The target is a MobA-like NTP transferase domain-containing protein from Hyphomicrobiales, and the sequence used here may be a single domain of it. Its site combines a largely nonpolar helical surface with neighbouring strands and several polar loops.

Target sequence: MTAALVLAGTRKGGDQLAEFAGVSHKALIPVGGEPMLERVVHALKESGRVDRIVVSINRPKLVTMPGVEVIRSARTLSESVIDGLRTTGGPTLITTADHALLEPEWVRYFMDHRPAKDVVIGVARAEIVMAAAPDTKRTFIKLADAAYSGCNLFHLDNVDAEHAIGLWREFEQLRKKPLKMLHKLGPSAILAYAMGRLTVARVIAEVERIGGLTAGVVEMPFGRAAIDVDKPEDLILVRRLVEAA

The starting design is a 64-residue minibinder with four helices: MTFEELQAMDPDEQLKNIAKIAFPDGISEKEAKKKFKDFFKGILNFLFKPSSSMLKDVDDDFDQ

Here is the predicted structure of the unmutated complex.
């Protein structure tokens, strides 16, 4: 079994979504009468695939539920992930507190189908996402065979803490400066995209090249797995989906 | 033109040359910019958990 790391930190200066929902922190926004963080923790526990749950949050006192370890999130996402990986000390499943629709079955599927790679990400085809949640505003990437979205499920295995620190620092820089990401990807991948020929396999190969690691994907057959809560319209959608069930 | 020559260009010049290669019949600057913005937002959403501010940073970076 593996440890889970739940990322629950918020942006500096407060969170407009938490204010919209009338709560003190985004992770505490109720969906179906239950805080989003608790929904995620319950799904992880009920999956039977994790034996520890570590919550990384900028206000640790907000976490009152039993059966979790709580650590203070850092100022950056990459540092928070590094601190989380040091706490788990082994193979780690990473997700976010706003993955409010997370189901135990999705966690089991991701873990059971993951390839033996250093980094594995969960993704879903746009057609499946749109069939399950036609009102979503989720961003998709159009690749050669289909359009995809990430599902905020990540697995890190065989992680040297010093290697992980180096990789996450580089990725944080790329996430903040998208045109530098263009330079890192190189022109051939971007040309392939523009010509409609960029594949998932090629994207993963570029991640492997940039990161100096092995990588893979799990294609999730659950359209709702790509839905998280960032804007008020996401919250309205997710609450509606839970109430209709 | 070689991929080495293309890679040596600054990002704005790279994108202009990629657009010429990919769309030999021509593409408006507005349409090309939109396609590249959509690509980078899509990559962020595929590989990472982007926030609204990260997606806005993509727009601002291309508009600068």
């Amino acid at each position: 079994m593996t440890a889970a790391l739940v990322l629950a930190g918020t942006r500096k200066g407060g969170d407009q979504l938490a204010e919209f929902a009338g709560v003190s922190h985004k992770a505490l926004i109720p969906v179906g009468g239950e805080p989003m963080l608790e929904r995620v923790v319950h799904a992880l526990k009920e999956s039977g695939r994790v034996d520890r749950i570590v919550v990384s949050i900028n206000r640790p006192k907000l976490v009152t539920m039993p059966g979790v370890e709580v650590i203070r999130s850092a100022r950056t996402l990459s540092e928070s992930v590094i601190d989380g990986l040091r706490t788990t000390g082994g193979p780690t499943l990473i997700t976010t507190a706003d993955h409010a629709l997370l189901e135990p079955e999705w966690v089991r599927y991701f873990m059971d189908h993951r390839p033996a790679k250093d980094v594995v990400i969960g993704v879903a085809r746009a057609e499946i996402v749109m069939a399950a949640a036609p009102d979503t505003k989720r961003t998709f990437i159009k690749l050669a065979d289909a359009a995809y979205s990430g599902c905020n499920l990540f697995h890190l295995d065989n992680v040297d803490a010093e290697h992980a620190i180096g990789l996450w620092r580089e990725f944080e820089q790329l996430r903040k400066k998208p045109l530098k990401m263009l330079h890192k990807l190189g022109p051939s991948a971007i040309l392939a995209y523009a010509m409609g020929r960029l594949t998932v396999a090629r994207v993963i190969a570029e991640v492997e090249r940039i990161g100096g690691l092995t990588a893979g994907v799990v294609e999730m057959p659950f359209g709702r797995a790509a839905i998280d809560v960032d804007k008020p319209e996401d919250l309205i959608l997710v609450r509606r989906l839970v109430e209709a069930a | 033109m070689t991929f080495e020559e293309l890679q040596a260009m600054d990002p704005d010049e790279q994108l202009k040359n990629i657009a010429k290669i990919a769309f030999p019949d021509g593409i408006s600057e507005k349409e090309a910019k939109k396609k590249f913005k959509d690509f980078f937002k899509g990559i962020l959403n595929f590989l990472f958990k982007p926030s609204s501010s990260m997606l806005k940073d993509v727009d601002d970076d291309f508009d600068q």

Binder helices 1 and 2 lie against the target's helical surface, around P187 and L191. Helix 3 extends from that surface to target strand residues I141 and Y148, and helix 4 sits by target R175, P178 and L179. All structures and binding outcomes here are computed predictions, not measurements.

## Variant 1: G42W and D61Q

Making G42W and D61Q together greatly reduces predicted binding relative to the starting design. Binder G42, in helix 3, lies just within reach of target T139, F140 and I141, while D61, in helix 4, rests on target P178 and L179 and hydrogen bonds to the L179 backbone. The variant cannot be placed reliably on the target, so its contacts are unknown. Tryptophan may be too bulky for the space beside the glycine, but the effects of the two changes cannot be separated.

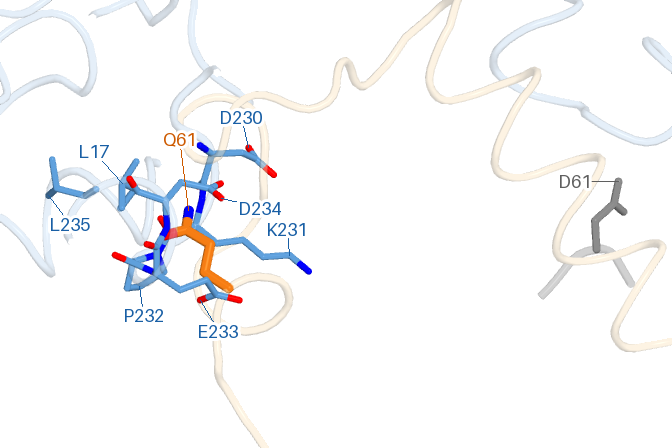
D61Q, with the variant laid onto the earlier design's pose, near target D230, K231 and P232; the old side chain is gray, the new one orange and target residues blue. Dashes in these pictures mark polar contacts in a single prediction; the description keeps to bonds found in a majority of the models.

## Variant 2: F36L

F36L is expected to give a weaker binder than the starting design, which stays in place. The helix 3 phenylalanine leans on target I190, and with leucine there the model finds no dependable pose. The larger ring may fill this nonpolar space better or help support the binder's fold.

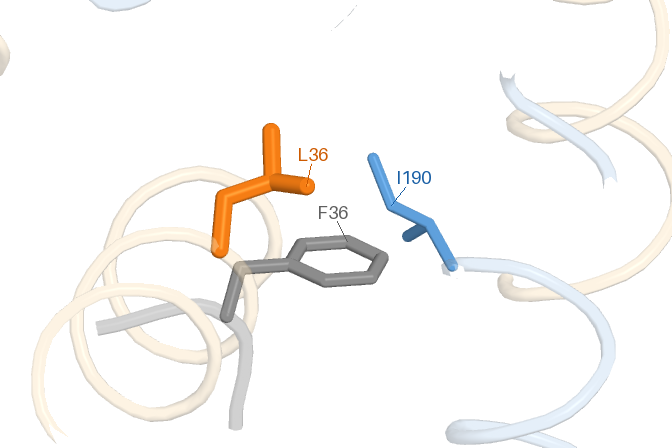
F36L beside target I190.

## Variant 3: K35V and F40L

With K35V and F40L, both in helix 3, predicted binding is greatly improved. Binder K35 only grazes target Y193, whereas valine sits against Y193 and A194. L40 keeps the phenylalanine's contacts with target M181 and L182 and adds P178. Elsewhere, binder P11, L15 and F39 gain packing, although N45 loses its hydrogen bond to target R138 and V58 leaves P178.

A compact nonpolar side chain plausibly suits the Y193 patch better than a charged one, and leucine may settle more easily than a rigid ring. Neither change is tested alone, and both carry forward in the best design so far.

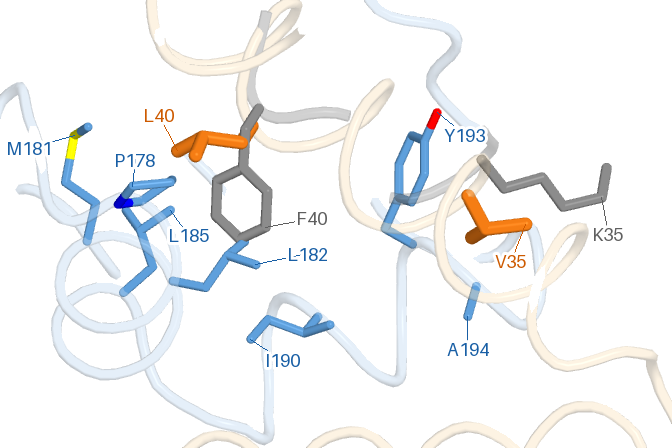
K35V and F40L with target P178, M181, L182, Y193 and A194.

## Variant 4: P11S and Q14R

The predicted effect of P11S with Q14R is strongly negative, and neither is kept. In helix 2, binder P11 rests on target L179 and H183, while serine merely brushes H183. R14 trades the glutamine's contact with target P187 for packing and a hydrogen bond with H183. The new bond apparently fails to make up for the lost nonpolar contact, and removing proline may also loosen the start of the helix.

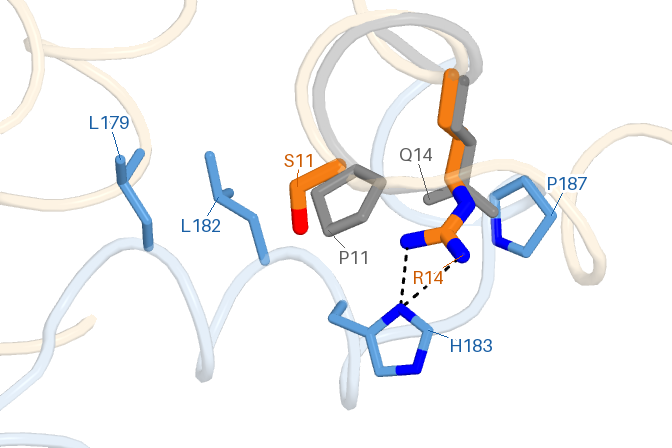
P11S and Q14R near target L179, H183 and P187.

## Variant 5: I21V

I21V is inferior by the score to the best design so far and is dropped. Both side chains at this helix 2 position touch target L191, so the contacts do not explain the difference. Valine is one carbon smaller and may cover the leucine less fully.

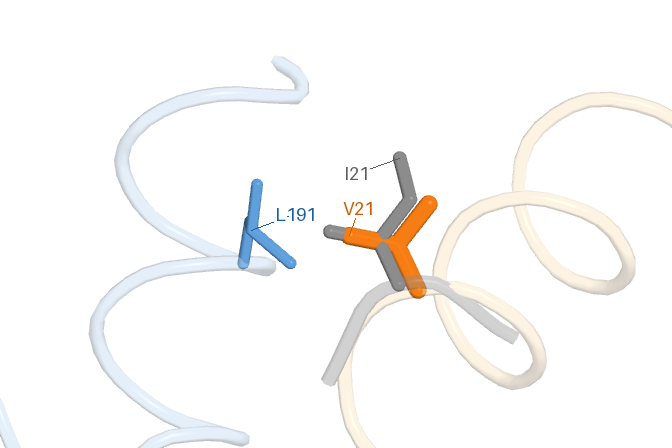
I21V next to target L191.

## Variant 6: D61F

D61F improves predicted binding and becomes part of the best design so far. The aspartate at this stage touches only target P178, whereas phenylalanine covers both P178 and L179. Also in helix 4, the backbone of binder S53 gains a hydrogen bond to target R175. Proline and leucine side chains offer a carboxylate nothing to pair with, so an aromatic ring is probably the better match.

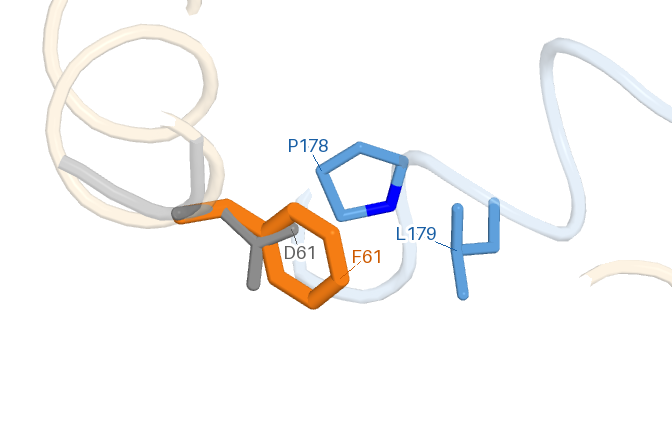
D61F with target P178 and L179.

## Variant 7: F23L

F23L sharply reduces predicted binding and is set aside. Binder F23, in the loop between helices 2 and 3, rests on target A194, while leucine only skims L191 and A194. Helix 1 also shifts: binder L6 and Q7 lose target P187, and F3 leaves S188 for L182, H183 and I190. The penalty may reflect this wider rearrangement more than the small local contact.

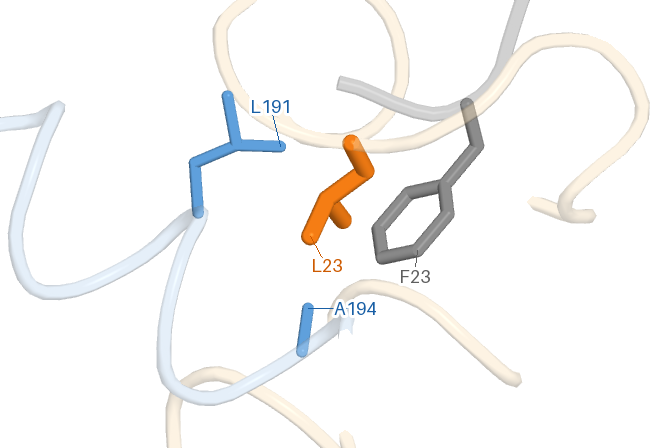
F23L near target L191 and A194, with the old binder laid onto the new pose.

## Variant 8: F39L

Predicted binding is essentially unchanged by F39L, and the phenylalanine stays. This helix 3 residue occupies a broad nonpolar pocket. Leucine retains target L182, L185, I190 and Y193 but gives up I141, A189 and L198, while binder L47 picks up target V203. The retained packing seems sufficient, so fewer contacts need not mean a poorer prediction.

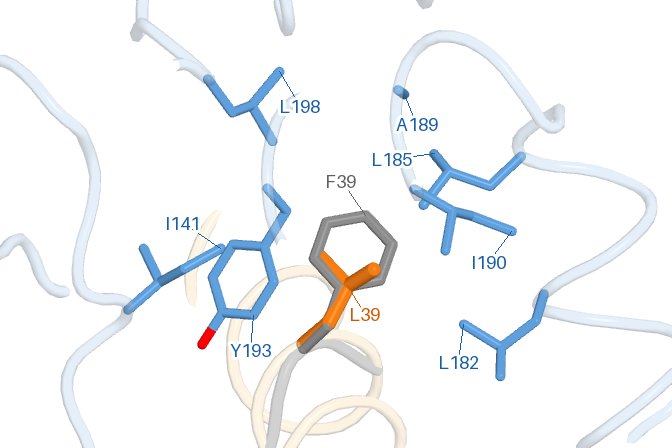
F39L among target I141, L182, L185, I190, Y193 and L198.

## Variant 9: Q14M

The Q14M variant is expected to be a stronger binder and becomes the best design so far. Methionine keeps the helix 2 contact with target P187 and also lies against H183. Binder Q7 gains hydrogen bonds with H183 and F3 gains target L191, though A22 loses A194. A flexible nonpolar chain likely fits between the histidine and proline rings better than an amide, and may help seat helix 1.

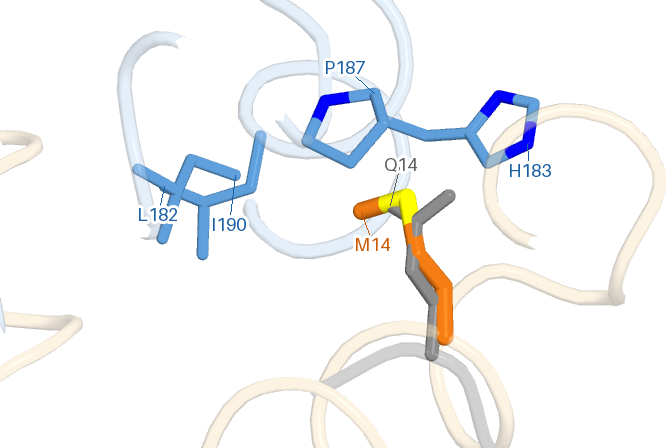
Q14M alongside target L182, H183, P187 and I190.

## Variant 10: L6M

L6M makes no appreciable difference to predicted binding and is not carried forward. Either residue at this helix 1 position meets target P187. The two are similar in size and both nonpolar, which probably makes them interchangeable here.

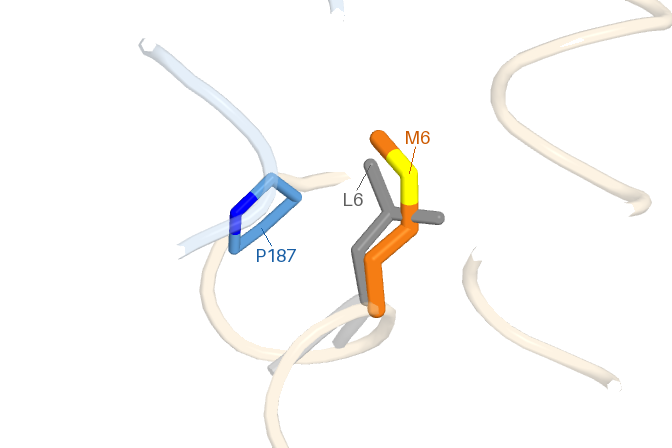
L6M beside target P187.

## Variant 11: D10H and D57E

Together, D10H and D57E leave predicted binding about level, so both aspartates remain. Binder D10, in a loop, hardly reaches target H183, and histidine makes no consistent contact. In helix 4, E57 still lies against target K176 but lacks the aspartate's salt bridges to R175 and K176. Unless the changes offset each other, those bridges appear to contribute little, as is common where water competes for charged groups.

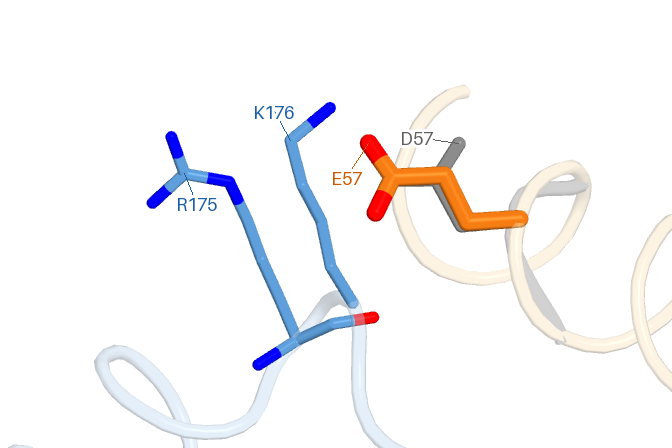
D57E with target R175 and K176.

## Variant 12: L40D and D57S

Combining L40D with D57S gives a variant that is far inferior by the score, and it is discarded. Binder D40 remains against target P178 and L182 but loses M181. S57 gives up the salt bridges to target R175 and K176 and only grazes P178. Binder F39 and F48 also lose some packing.

Burying a carboxylate among nonpolar side chains is costly, and variant 11 loses the same bridges without evident harm. L40D is therefore the likelier cause, although it is not isolated.

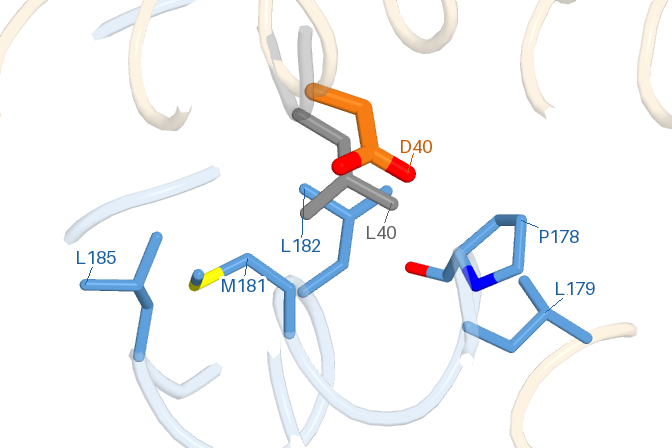
L40D among target P178, M181, L182 and L185.

## Variant 13: P11L and F48I

P11L paired with F48I has a negative predicted effect, and neither is adopted. Binder L11 meets target L179, K180 and H183, just as proline does. At the end of helix 3, I48 keeps target W168 and F171 but no longer reaches L167, and binder M54 loses target M181. Phenylalanine may suit this aromatic cluster better, though the loss of proline's backbone constraint could also matter.

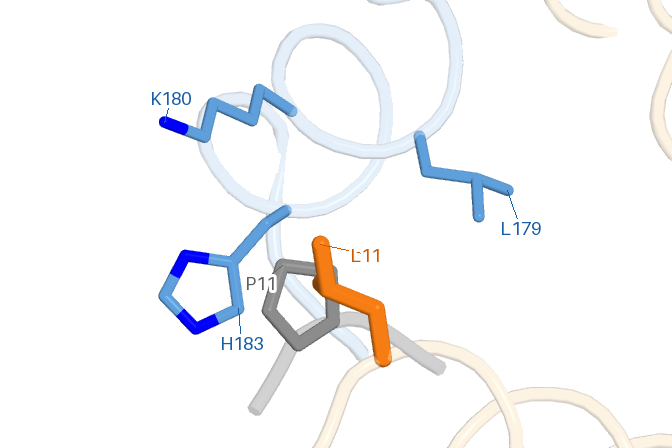
P11L near target L179, K180 and H183.

## Variant 14: M14W and F23I

M14W and F23I are expected to make a much weaker binder, so the best design so far stands. Tryptophan extends beyond target H183 and P187 to L179, L182 and I190, while I23 has no stable contact in place of the phenylalanine's with A194. Binder L15 and I18 both lose target I190, and Q7 loses a hydrogen bond to H183. The large indole may displace its neighbours, but variant 7 shows that a change at position 23 can be costly by itself.

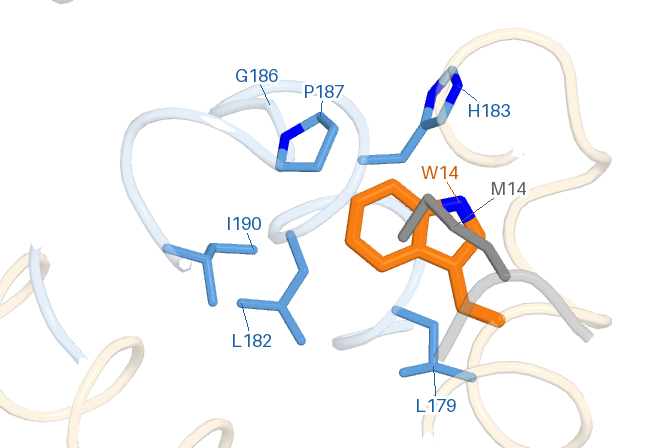
M14W with target L179, L182, H183, P187 and I190, the old binder laid onto the new pose.

## Variant 15: M14S and G42L

With M14S and G42L, predicted binding is heavily reduced, and both are dropped. Serine loses target P187 and scarcely reaches H183, while binder Q7 and L15 lose contacts nearby. L42 presses against target I141, L143 and Y193, where glycine has no side chain to accommodate. Both variants that enlarge position 42 fare badly, suggesting that bulk there disturbs the seating of helix 3, but each carries another change that could be responsible.

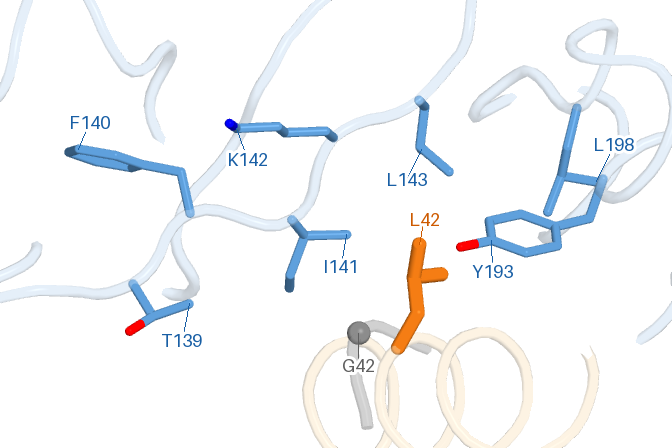
G42L near target T139, F140, I141, L143 and Y193.

## Variant 16: F23N and F39Y

The predicted effect of F23N with F39Y is roughly neutral, and both phenylalanines stay. Binder Y39 retains the pocket contacts apart from target A189, so the added hydroxyl seems tolerated. N23 makes no lasting contact with the target. Losing the contact between binder position 23 and target A194 is thus unlikely to explain variants 7 and 14 alone. The loop may accommodate asparagine better than leucine or isoleucine, or Y39 may compensate.

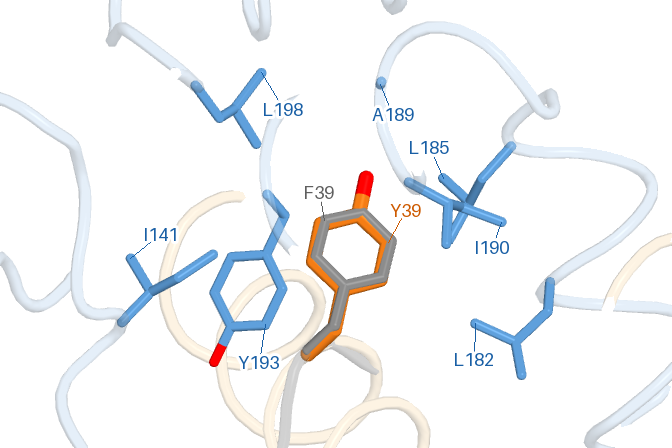
F39Y among target I141, L185, A189, I190 and Y193.

## Variant 17: L47W

L47W leaves predicted binding about the same and is not retained. Tryptophan keeps this helix 3 position's contact with target V207 and reaches I121 and A215, while binder I43 gains target L185. There appears to be room for a large ring, but the contacts do not explain why the extra packing brings no benefit.

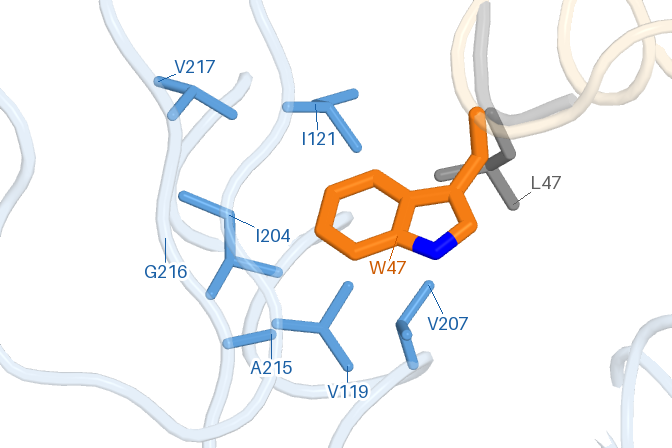
L47W with target I121, V207 and A215.

## The best design and what the target favors

Variant 9 is the best design overall. It carries K35V, F40L, D61F and Q14M, and its predicted binding is greatly improved over the start, with a confidently modelled interface.

Final sequence: MTFEELQAMDPDEMLKNIAKIAFPDGISEKEAKKVFKDFLKGILNFLFKPSSSMLKDVDDFFDQ

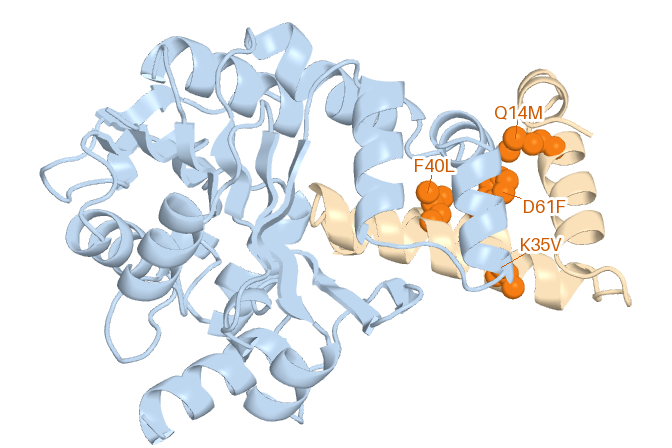
The whole final complex, with the target pale blue, the binder pale orange and side chains that differ from the start as orange spheres.

The predictions favor a broad nonpolar face against the target surface from P178 to A194. On the binder, that means methionine at 14 against target H183 and P187, phenylalanine at 61 over P178 and L179, and the pairing of valine at 35 with leucine at 40. Isoleucine at 21 and phenylalanine at 36 are preferred to the smaller residues tried. Binder position 39 accepts phenylalanine, leucine and apparently tyrosine, while 6 and 47 each tolerate another large nonpolar residue.

Binder I43 and F46 supply further nonpolar packing around target I141 and V203. Polar contacts come from binder N45 to target T139, S149 and G150, from K49 to D228, and from S52 to D230. These binder positions are not varied, so their importance is inferred from the model alone.

The predictions disfavor leucine at binder position 23. On the less certain evidence of paired changes, they also argue against a negative charge at 40, bulk at 42, isoleucine at 23, arginine, serine or tryptophan at 14, and replacing P11 or F48. Overall, they favor nonpolar side chains that fit their patch while leaving neighbouring helices seated, and added contact alone does not ensure better predicted binding.